Engineer: The target is a bacterial DUF433 domain-containing protein.

Target sequence: MAARSAAGPSLHDLASLVPEVRTVSSRAVIHSDPEILGGTPVFVGTRVPAQALIDYFEGGHSLVEFLEDFPSVKREQAIAALELAKEALLSGATASR

Starting minibinder: MSRAQIERVLANVVELARSEGLSEAETEEVRSEAEAETYRLLGSGRGLSPLAIRQVITDDAFDLIDRLKAEAANQ

The predicted pose of the binder on its target:
Amino acid sequence: MAARSAAGPSLHDLASLVPEVRTVSSRAVIHSDPEILGGTPVFVGTRVPAQALIDYFEGGHSLVEFLEDFPSVKREQAIAALELAKEALLSGATASR
Amino acid sequence: MSRAQIERVLANVVELARSEGLSEAETEEVRSEAEAETYRLLGSGRGLSPLAIRQVITDDAFDLIDRLKAEAANQ
């Protein structure tokens, strides 16, 4: 579903999530559970490895393809994971002290 | 993707189905669907890596396993 209409989430949606937007960045979008794939990090609520999203991009595939192949993953979860990856990349030198 | 890689994917979904308590008939259903989907992806021309195919098949298998368990619980 490509959004070509008005802005995405309403201001009411953002207002209800504003205190959690920064917390959702630190909230588990990705979760490790020893009973799920031996503790492999997965998207919360799924058994889809977070690595699968990265593997798709490395293979030249799109976010749309990923979401179609892994329908249990919501678009907003994939975007949130990409934001976490971006933050890690941009702060990577300080993280390796 | 080699034949050995395909057999490993199928063995993995069989192991998952058995660990979830599925019957032998249900386990064979999971295996058969995984095999069909693997060959569909290989024939699709999309160029998915063997790892990507394994990940898709494993997720599909989990979904089918969940549905079969729910159906048994509702019978």

Analyst: All structures and binding effects here are computed predictions, not experimental findings.

Engineer: The first design is Arg46Ile/Asp60Arg. Binder Arg46, in a loop, forms salt bridges with target Glu65 and Asp69, while Asp60 in helix 3 only grazes Asp69. What happens?

Analyst: A large predicted loss, so the start remains the incumbent. No reliable binding pose emerges. Isoleucine cannot pair with those acidic side chains, a plausible cause, though Asp60Arg may contribute.

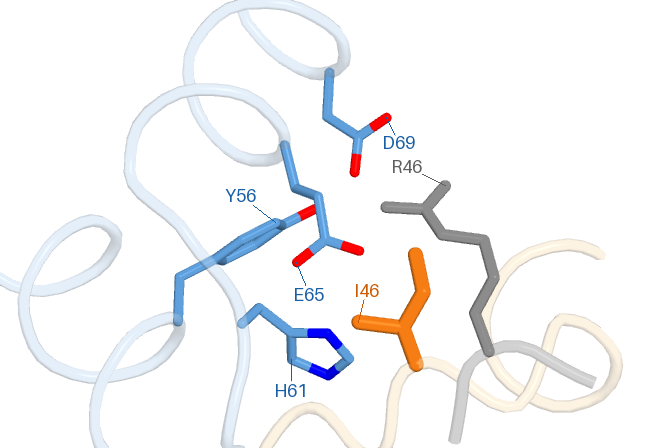
Arg46Ile near target Tyr56, His61, Glu65 and Asp69, with the old side chain gray, the new one orange and target residues blue. The close-ups each come from a single predicted structure, whose polar contacts are dashed; only those that persist from model to model count as bonds in the text.

Engineer: What about Leu48Tyr/Phe62Leu? The binder's loop residue Leu48 rests against target Tyr56 and His61, and Phe62 in helix 3 against target Leu37 and Arg47.

Analyst: Predicted binding falls steeply, and the binder's placement becomes uncertain. Tyrosine may fit the loop poorly, or leucine may cover less surface than the phenyl ring; this pair cannot separate the two.

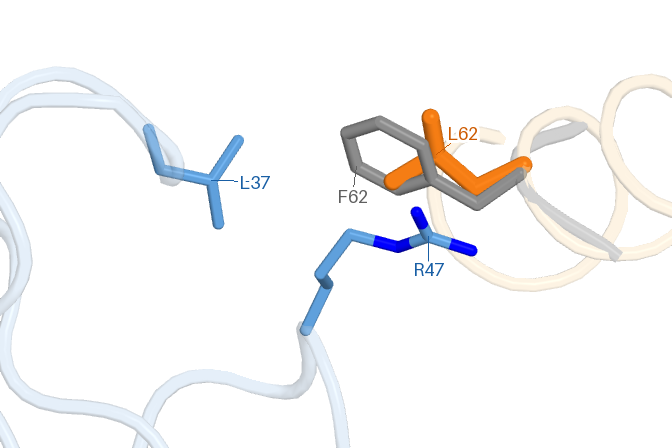
Phe62Leu, overlaid on the incumbent's pose, with target Leu37 and Arg47.

Engineer: And Leu48Met alone, at that same contact with target Tyr56 and His61?

Analyst: That also brings a large predicted loss, with no dependable pose. Methionine is hydrophobic too, so leucine's compact, branched shape may be what matters, which would fit the tyrosine result.

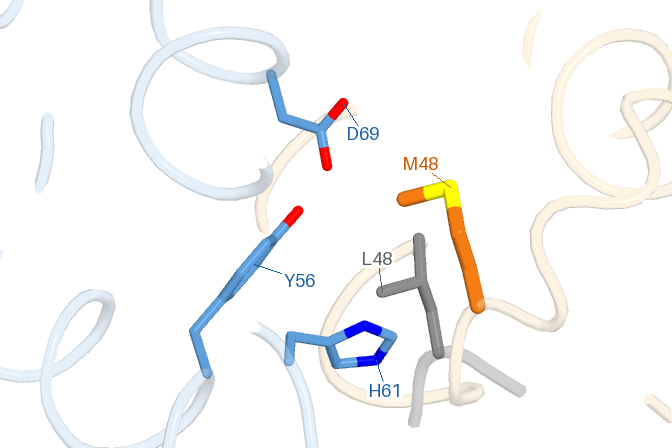
Leu48Met beside target Tyr56, His61 and Asp69.

Engineer: Next is Asp59Glu. Binder Asp59, in helix 3, lies against target Val48 and Phe70.

Analyst: The predicted loss is large, and the complex has no convincing arrangement. The charge is unchanged, so I suspect the longer side chain is hard to accommodate.

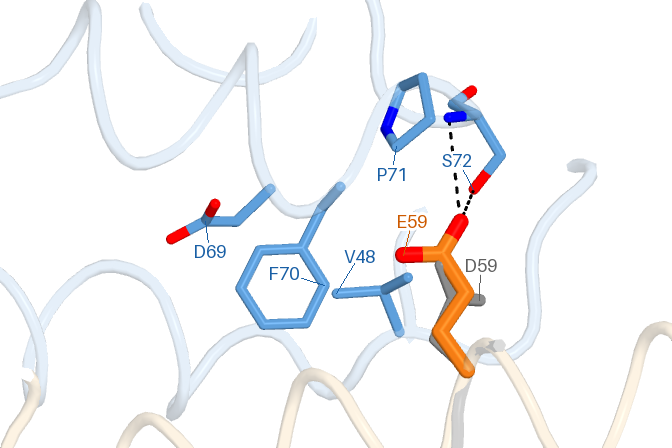
Asp59Glu with target Val48, Asp69, Phe70, Pro71 and Ser72.

Engineer: How does Ala52Ile fare? Binder Ala52, in helix 3, only brushes target Tyr56.

Analyst: It gives a large predicted gain and becomes the incumbent. Ile52 packs against target Asp55 and Tyr56, probably filling space that a methyl group leaves empty. Binder Leu51 also comes into contact with target Asp55, while binder Leu48 loses touch with Tyr56.

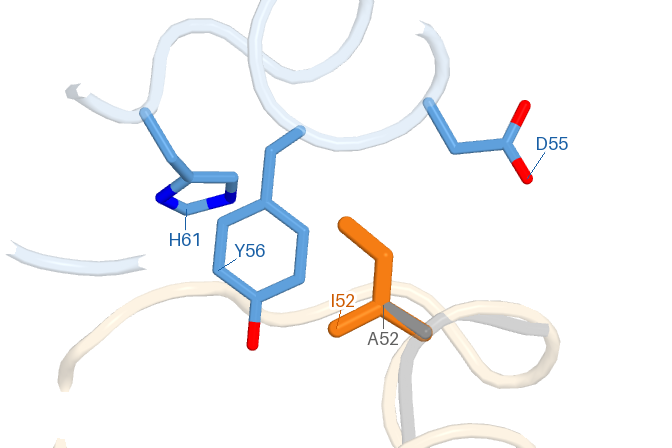
Ala52Ile among target Asp55, Tyr56 and His61.

Engineer: On that background, take Ser19Arg/Gln55His. Binder Ser19, in helix 1, has no lasting target contact. Gln55, in helix 3, lies against target Ala52 and Phe70 and hydrogen-bonds to target Asp55.

Analyst: A predicted gain, and both substitutions carry forward. His55 keeps those interactions and now also packs against target Asp55, plausibly because its ring combines a flat surface with a hydrogen-bond donor. Arg19 makes no consistent contact, so histidine is the likelier contributor, but neither is tested alone.

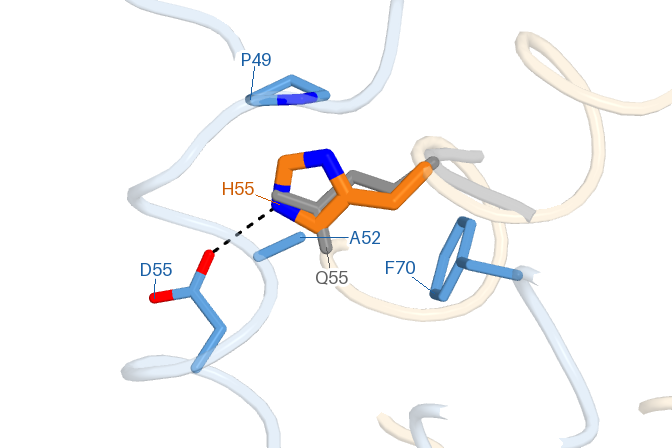
Gln55His with target Pro49, Ala52, Asp55 and Phe70.

Engineer: What does Asp59Leu do? In the incumbent, binder Asp59 rests on target Phe70.

Analyst: It produces a large predicted loss. Leu59 touches target Val48 as well as Phe70, but binder Val56 loses its contact with target Asp69. Together with the glutamate result, this suggests the position prefers a short side chain, even beside hydrophobic neighbours.

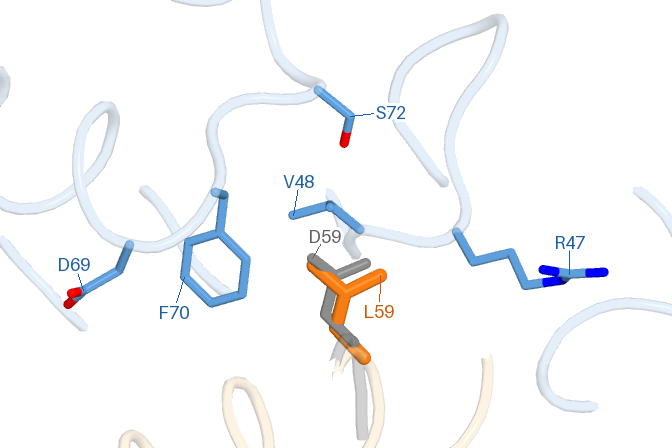
Asp59Leu with target Arg47, Val48, Asp69, Phe70 and Ser72.

Engineer: Consider His55Ser/Thr58Arg, both in helix 3. Binder His55 contacts target Ala52, Asp55 and Phe70, with a hydrogen bond to Asp55; Thr58 hardly reaches target Leu37.

Analyst: The pair is predicted to weaken binding greatly. Arg58 does pack against target Leu37, but Ser55 retains only Phe70. Serine is probably too short to span the site and reach target Asp55, although the arginine could carry its own cost.

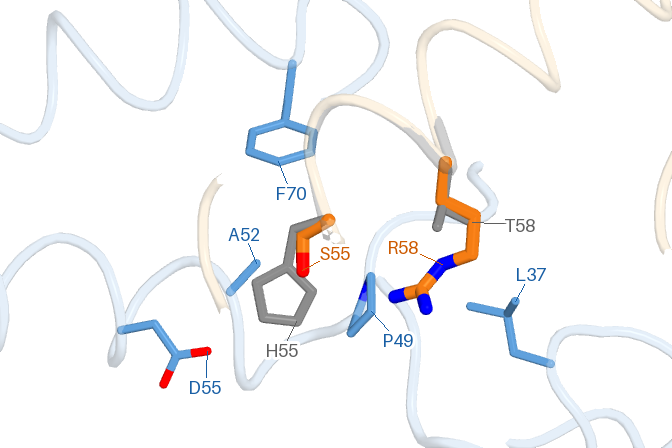
His55Ser/Thr58Arg with target Leu37, Pro49, Ala52, Asp55 and Phe70.

Engineer: How about Arg46Met/Gly47His in the binder's loop? Arg46 pairs with target Glu65 and Asp69, and Gly47 just skims target His61.

Analyst: Here the predicted loss is large, and no trustworthy pose appears. Methionine has length but no charge, and replacing glycine may restrict the loop's backbone. Either could be responsible.

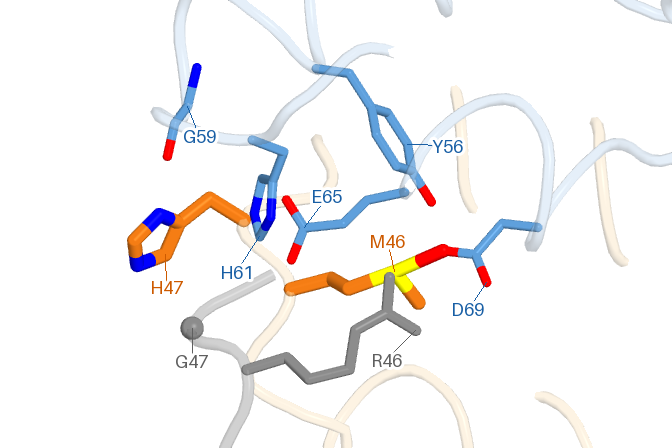
Arg46Met/Gly47His near target Tyr56, Gly59, His61, Glu65 and Asp69.

Engineer: Then Leu51Arg/Val56Leu, in helix 3. Binder Leu51 lies against target Asp55, and Val56 against target Asp69 and Phe70.

Analyst: This yields a predicted gain and takes over as the incumbent. Arg51 keeps the packing and adds a salt bridge to target Asp55, while Leu56 keeps valine's partners. The backbone of binder Gly47 now hydrogen-bonds to target His61, which binder Leu48 stops touching. Charge pairing and a fuller hydrophobic fit could both help, so neither substitution gets sole credit.

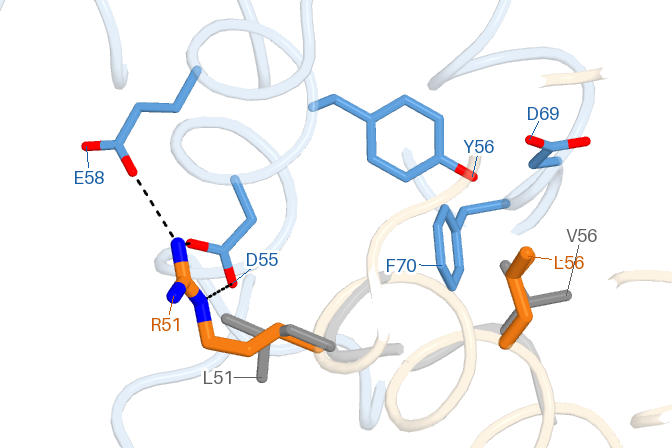
Leu51Arg/Val56Leu with target Asp55, Tyr56, Glu58, Asp69 and Phe70.

Engineer: What of Arg19Lys/Arg46His? Binder Arg19 has no stable target contact. Arg46 now packs against target Glu65, besides its salt bridges to Glu65 and Asp69.

Analyst: A large predicted loss, with the binding pose unresolved. Histidine is shorter than arginine and mostly neutral, so position 46 is the likelier cause, though the substitutions come together.

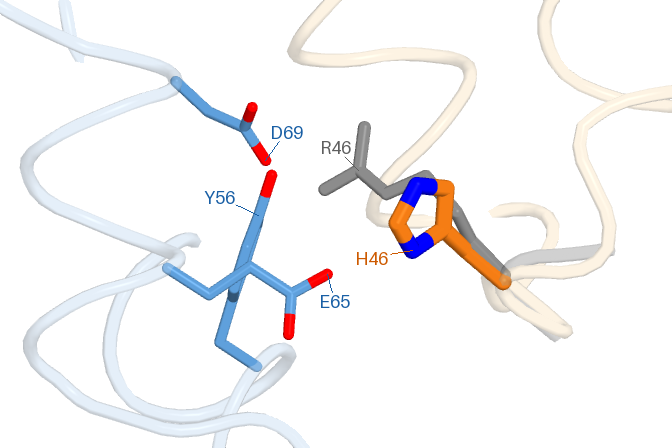
Arg46His, overlaid on the incumbent's pose, with target Tyr56, Glu65 and Asp69.

Engineer: And Arg46Tyr/His55Phe? Binder Arg46 holds the same acidic pair. His55 now sits against target Pro49, Ala52, Asp55 and Phe70, still hydrogen-bonded to Asp55.

Analyst: Predicted binding drops sharply, and the binder finds no clear placement. Tyrosine lacks the positive charge, and phenylalanine keeps a ring but cannot donate the hydrogen bond. Both omissions may matter.

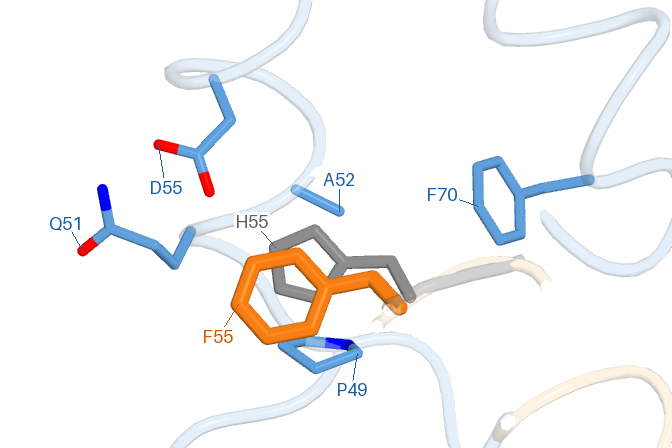
His55Phe, overlaid on the incumbent's pose, with target Pro49, Gln51, Ala52, Asp55 and Phe70.

Engineer: Suppose it is Arg46Tyr/His55Thr, replacing the same binder residues at target Glu65 and Asp69 and around target Asp55?

Analyst: Again the predicted loss is large and the pose uncertain. Threonine restores a donor, but on a much shorter side chain. Since this design shares Tyr46 with the previous one, the missing charge could explain both.

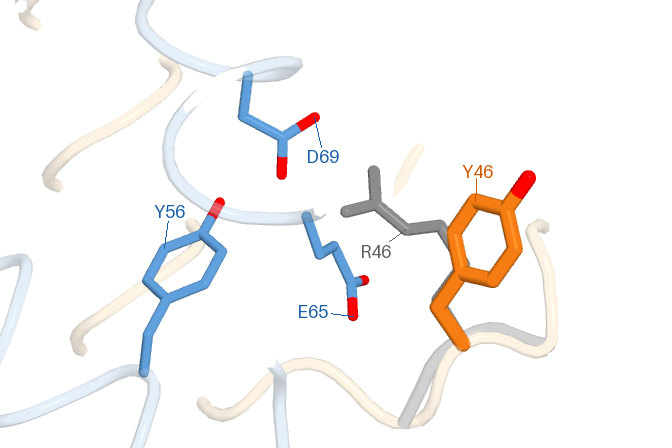
Arg46Tyr, overlaid on the incumbent's pose, with target Tyr56, Glu65 and Asp69.

Engineer: Now Arg46Lys/Phe62Val. Binder Arg46 bridges target Glu65 and Asp69, and Phe62 covers target Leu37 and Arg47.

Analyst: The result is a large predicted loss. Lys46 forms no salt bridge and merely grazes target His61, and binder Gly47 loses its hydrogen bond there. Val62 keeps target Arg47 but not Leu37. Arginine's broad guanidinium group may engage the acids in a way lysine cannot, but the smaller residue at 62 could also account for the drop.

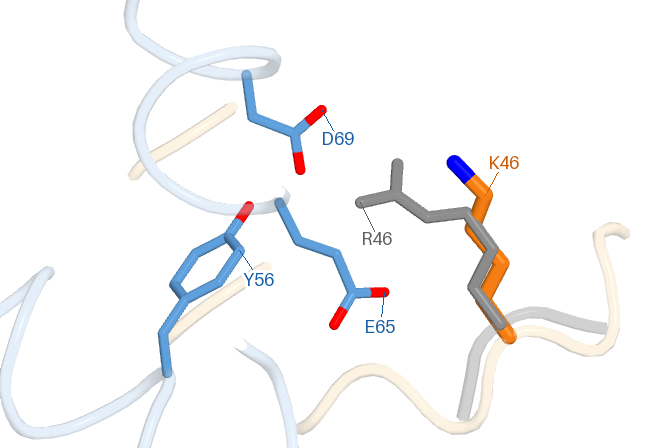
Arg46Lys near target Tyr56, Glu65 and Asp69.

Engineer: What happens with Arg46Leu/His55Thr? Binder Arg46 pairs with the target's Glu65 and Asp69, and His55 spans its Pro49, Ala52, Asp55 and Phe70.

Analyst: This comes out as a large predicted loss without a credible pose. Leucine offers the acids no counter-charge, and threonine probably cannot fill histidine's place. Their separate effects remain unknown.

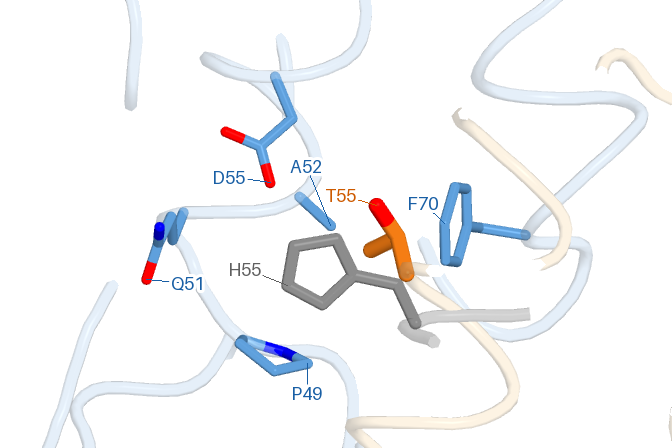
His55Thr with target Pro49, Gln51, Ala52, Asp55 and Phe70.

Engineer: And Ile52Asp? Binder Ile52 nestles against target Asp55 and Tyr56.

Analyst: It causes a large predicted loss, leaving no well-defined complex. Aspartate gives up hydrophobic surface and would put a negative charge beside target Asp55. That fits isoleucine's advantage over alanine: the site seems to favor nonpolar bulk.

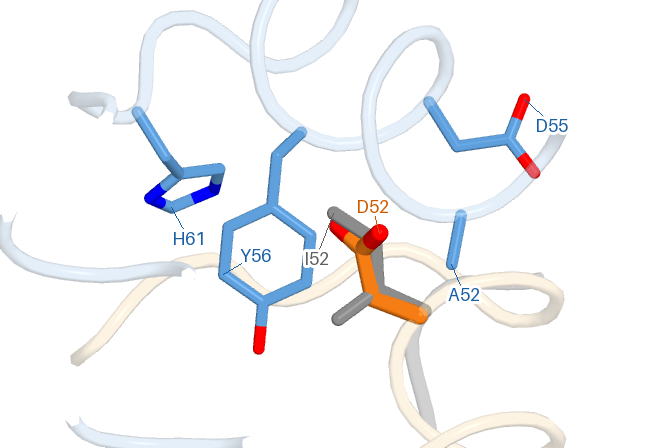
Ile52Asp, overlaid on the incumbent's pose, with target Ala52, Asp55, Tyr56 and His61.

Engineer: Which design is best overall?

Analyst: The incumbent carrying Ser19Arg/Leu51Arg/Ala52Ile/Gln55His/Val56Leu. It shows a large predicted gain over the start, and its interface is modelled with confidence.

Final sequence: MSRAQIERVLANVVELARREGLSEAETEEVRSEAEAETYRLLGSGRGLSPRIIRHLITDDAFDLIDRLKAEAANQ

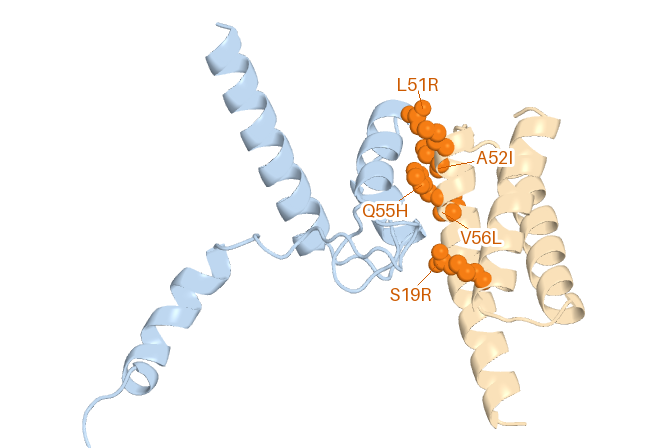
The whole final complex, with the target pale blue, the binder pale orange and side chains that differ from the start as orange spheres.

Engineer: What does this target want from a binder?

Analyst: The predictions favor positive charge facing its acidic helical surface: binder Arg46 at target Glu65 and Asp69, and binder Arg51 at target Asp55. Every design replacing Arg46 loses, even with lysine, though each carries a second substitution.

On binder helix 3, they favor a branched hydrophobe at 52 against target Tyr56, the clearest gain from a single substitution. The best design also has histidine at 55, for packing and a hydrogen bond to target Asp55, and leucine at 56 against target Phe70. Further along, it keeps short Asp59, aromatic Phe62 over target Leu37 and Arg47, and binder Asp66, which forms a salt bridge with that arginine. In the binder's loop, Gly47 offers its backbone to target His61.

The predictions argue against an acid at binder position 52, larger side chains at 59 and, less directly, smaller ones at 62 or serine, threonine or phenylalanine at 55. They also favor leaving binder Leu48 alone: methionine there is costly in the starting design, although leucine's own target contacts fade as predicted binding improves.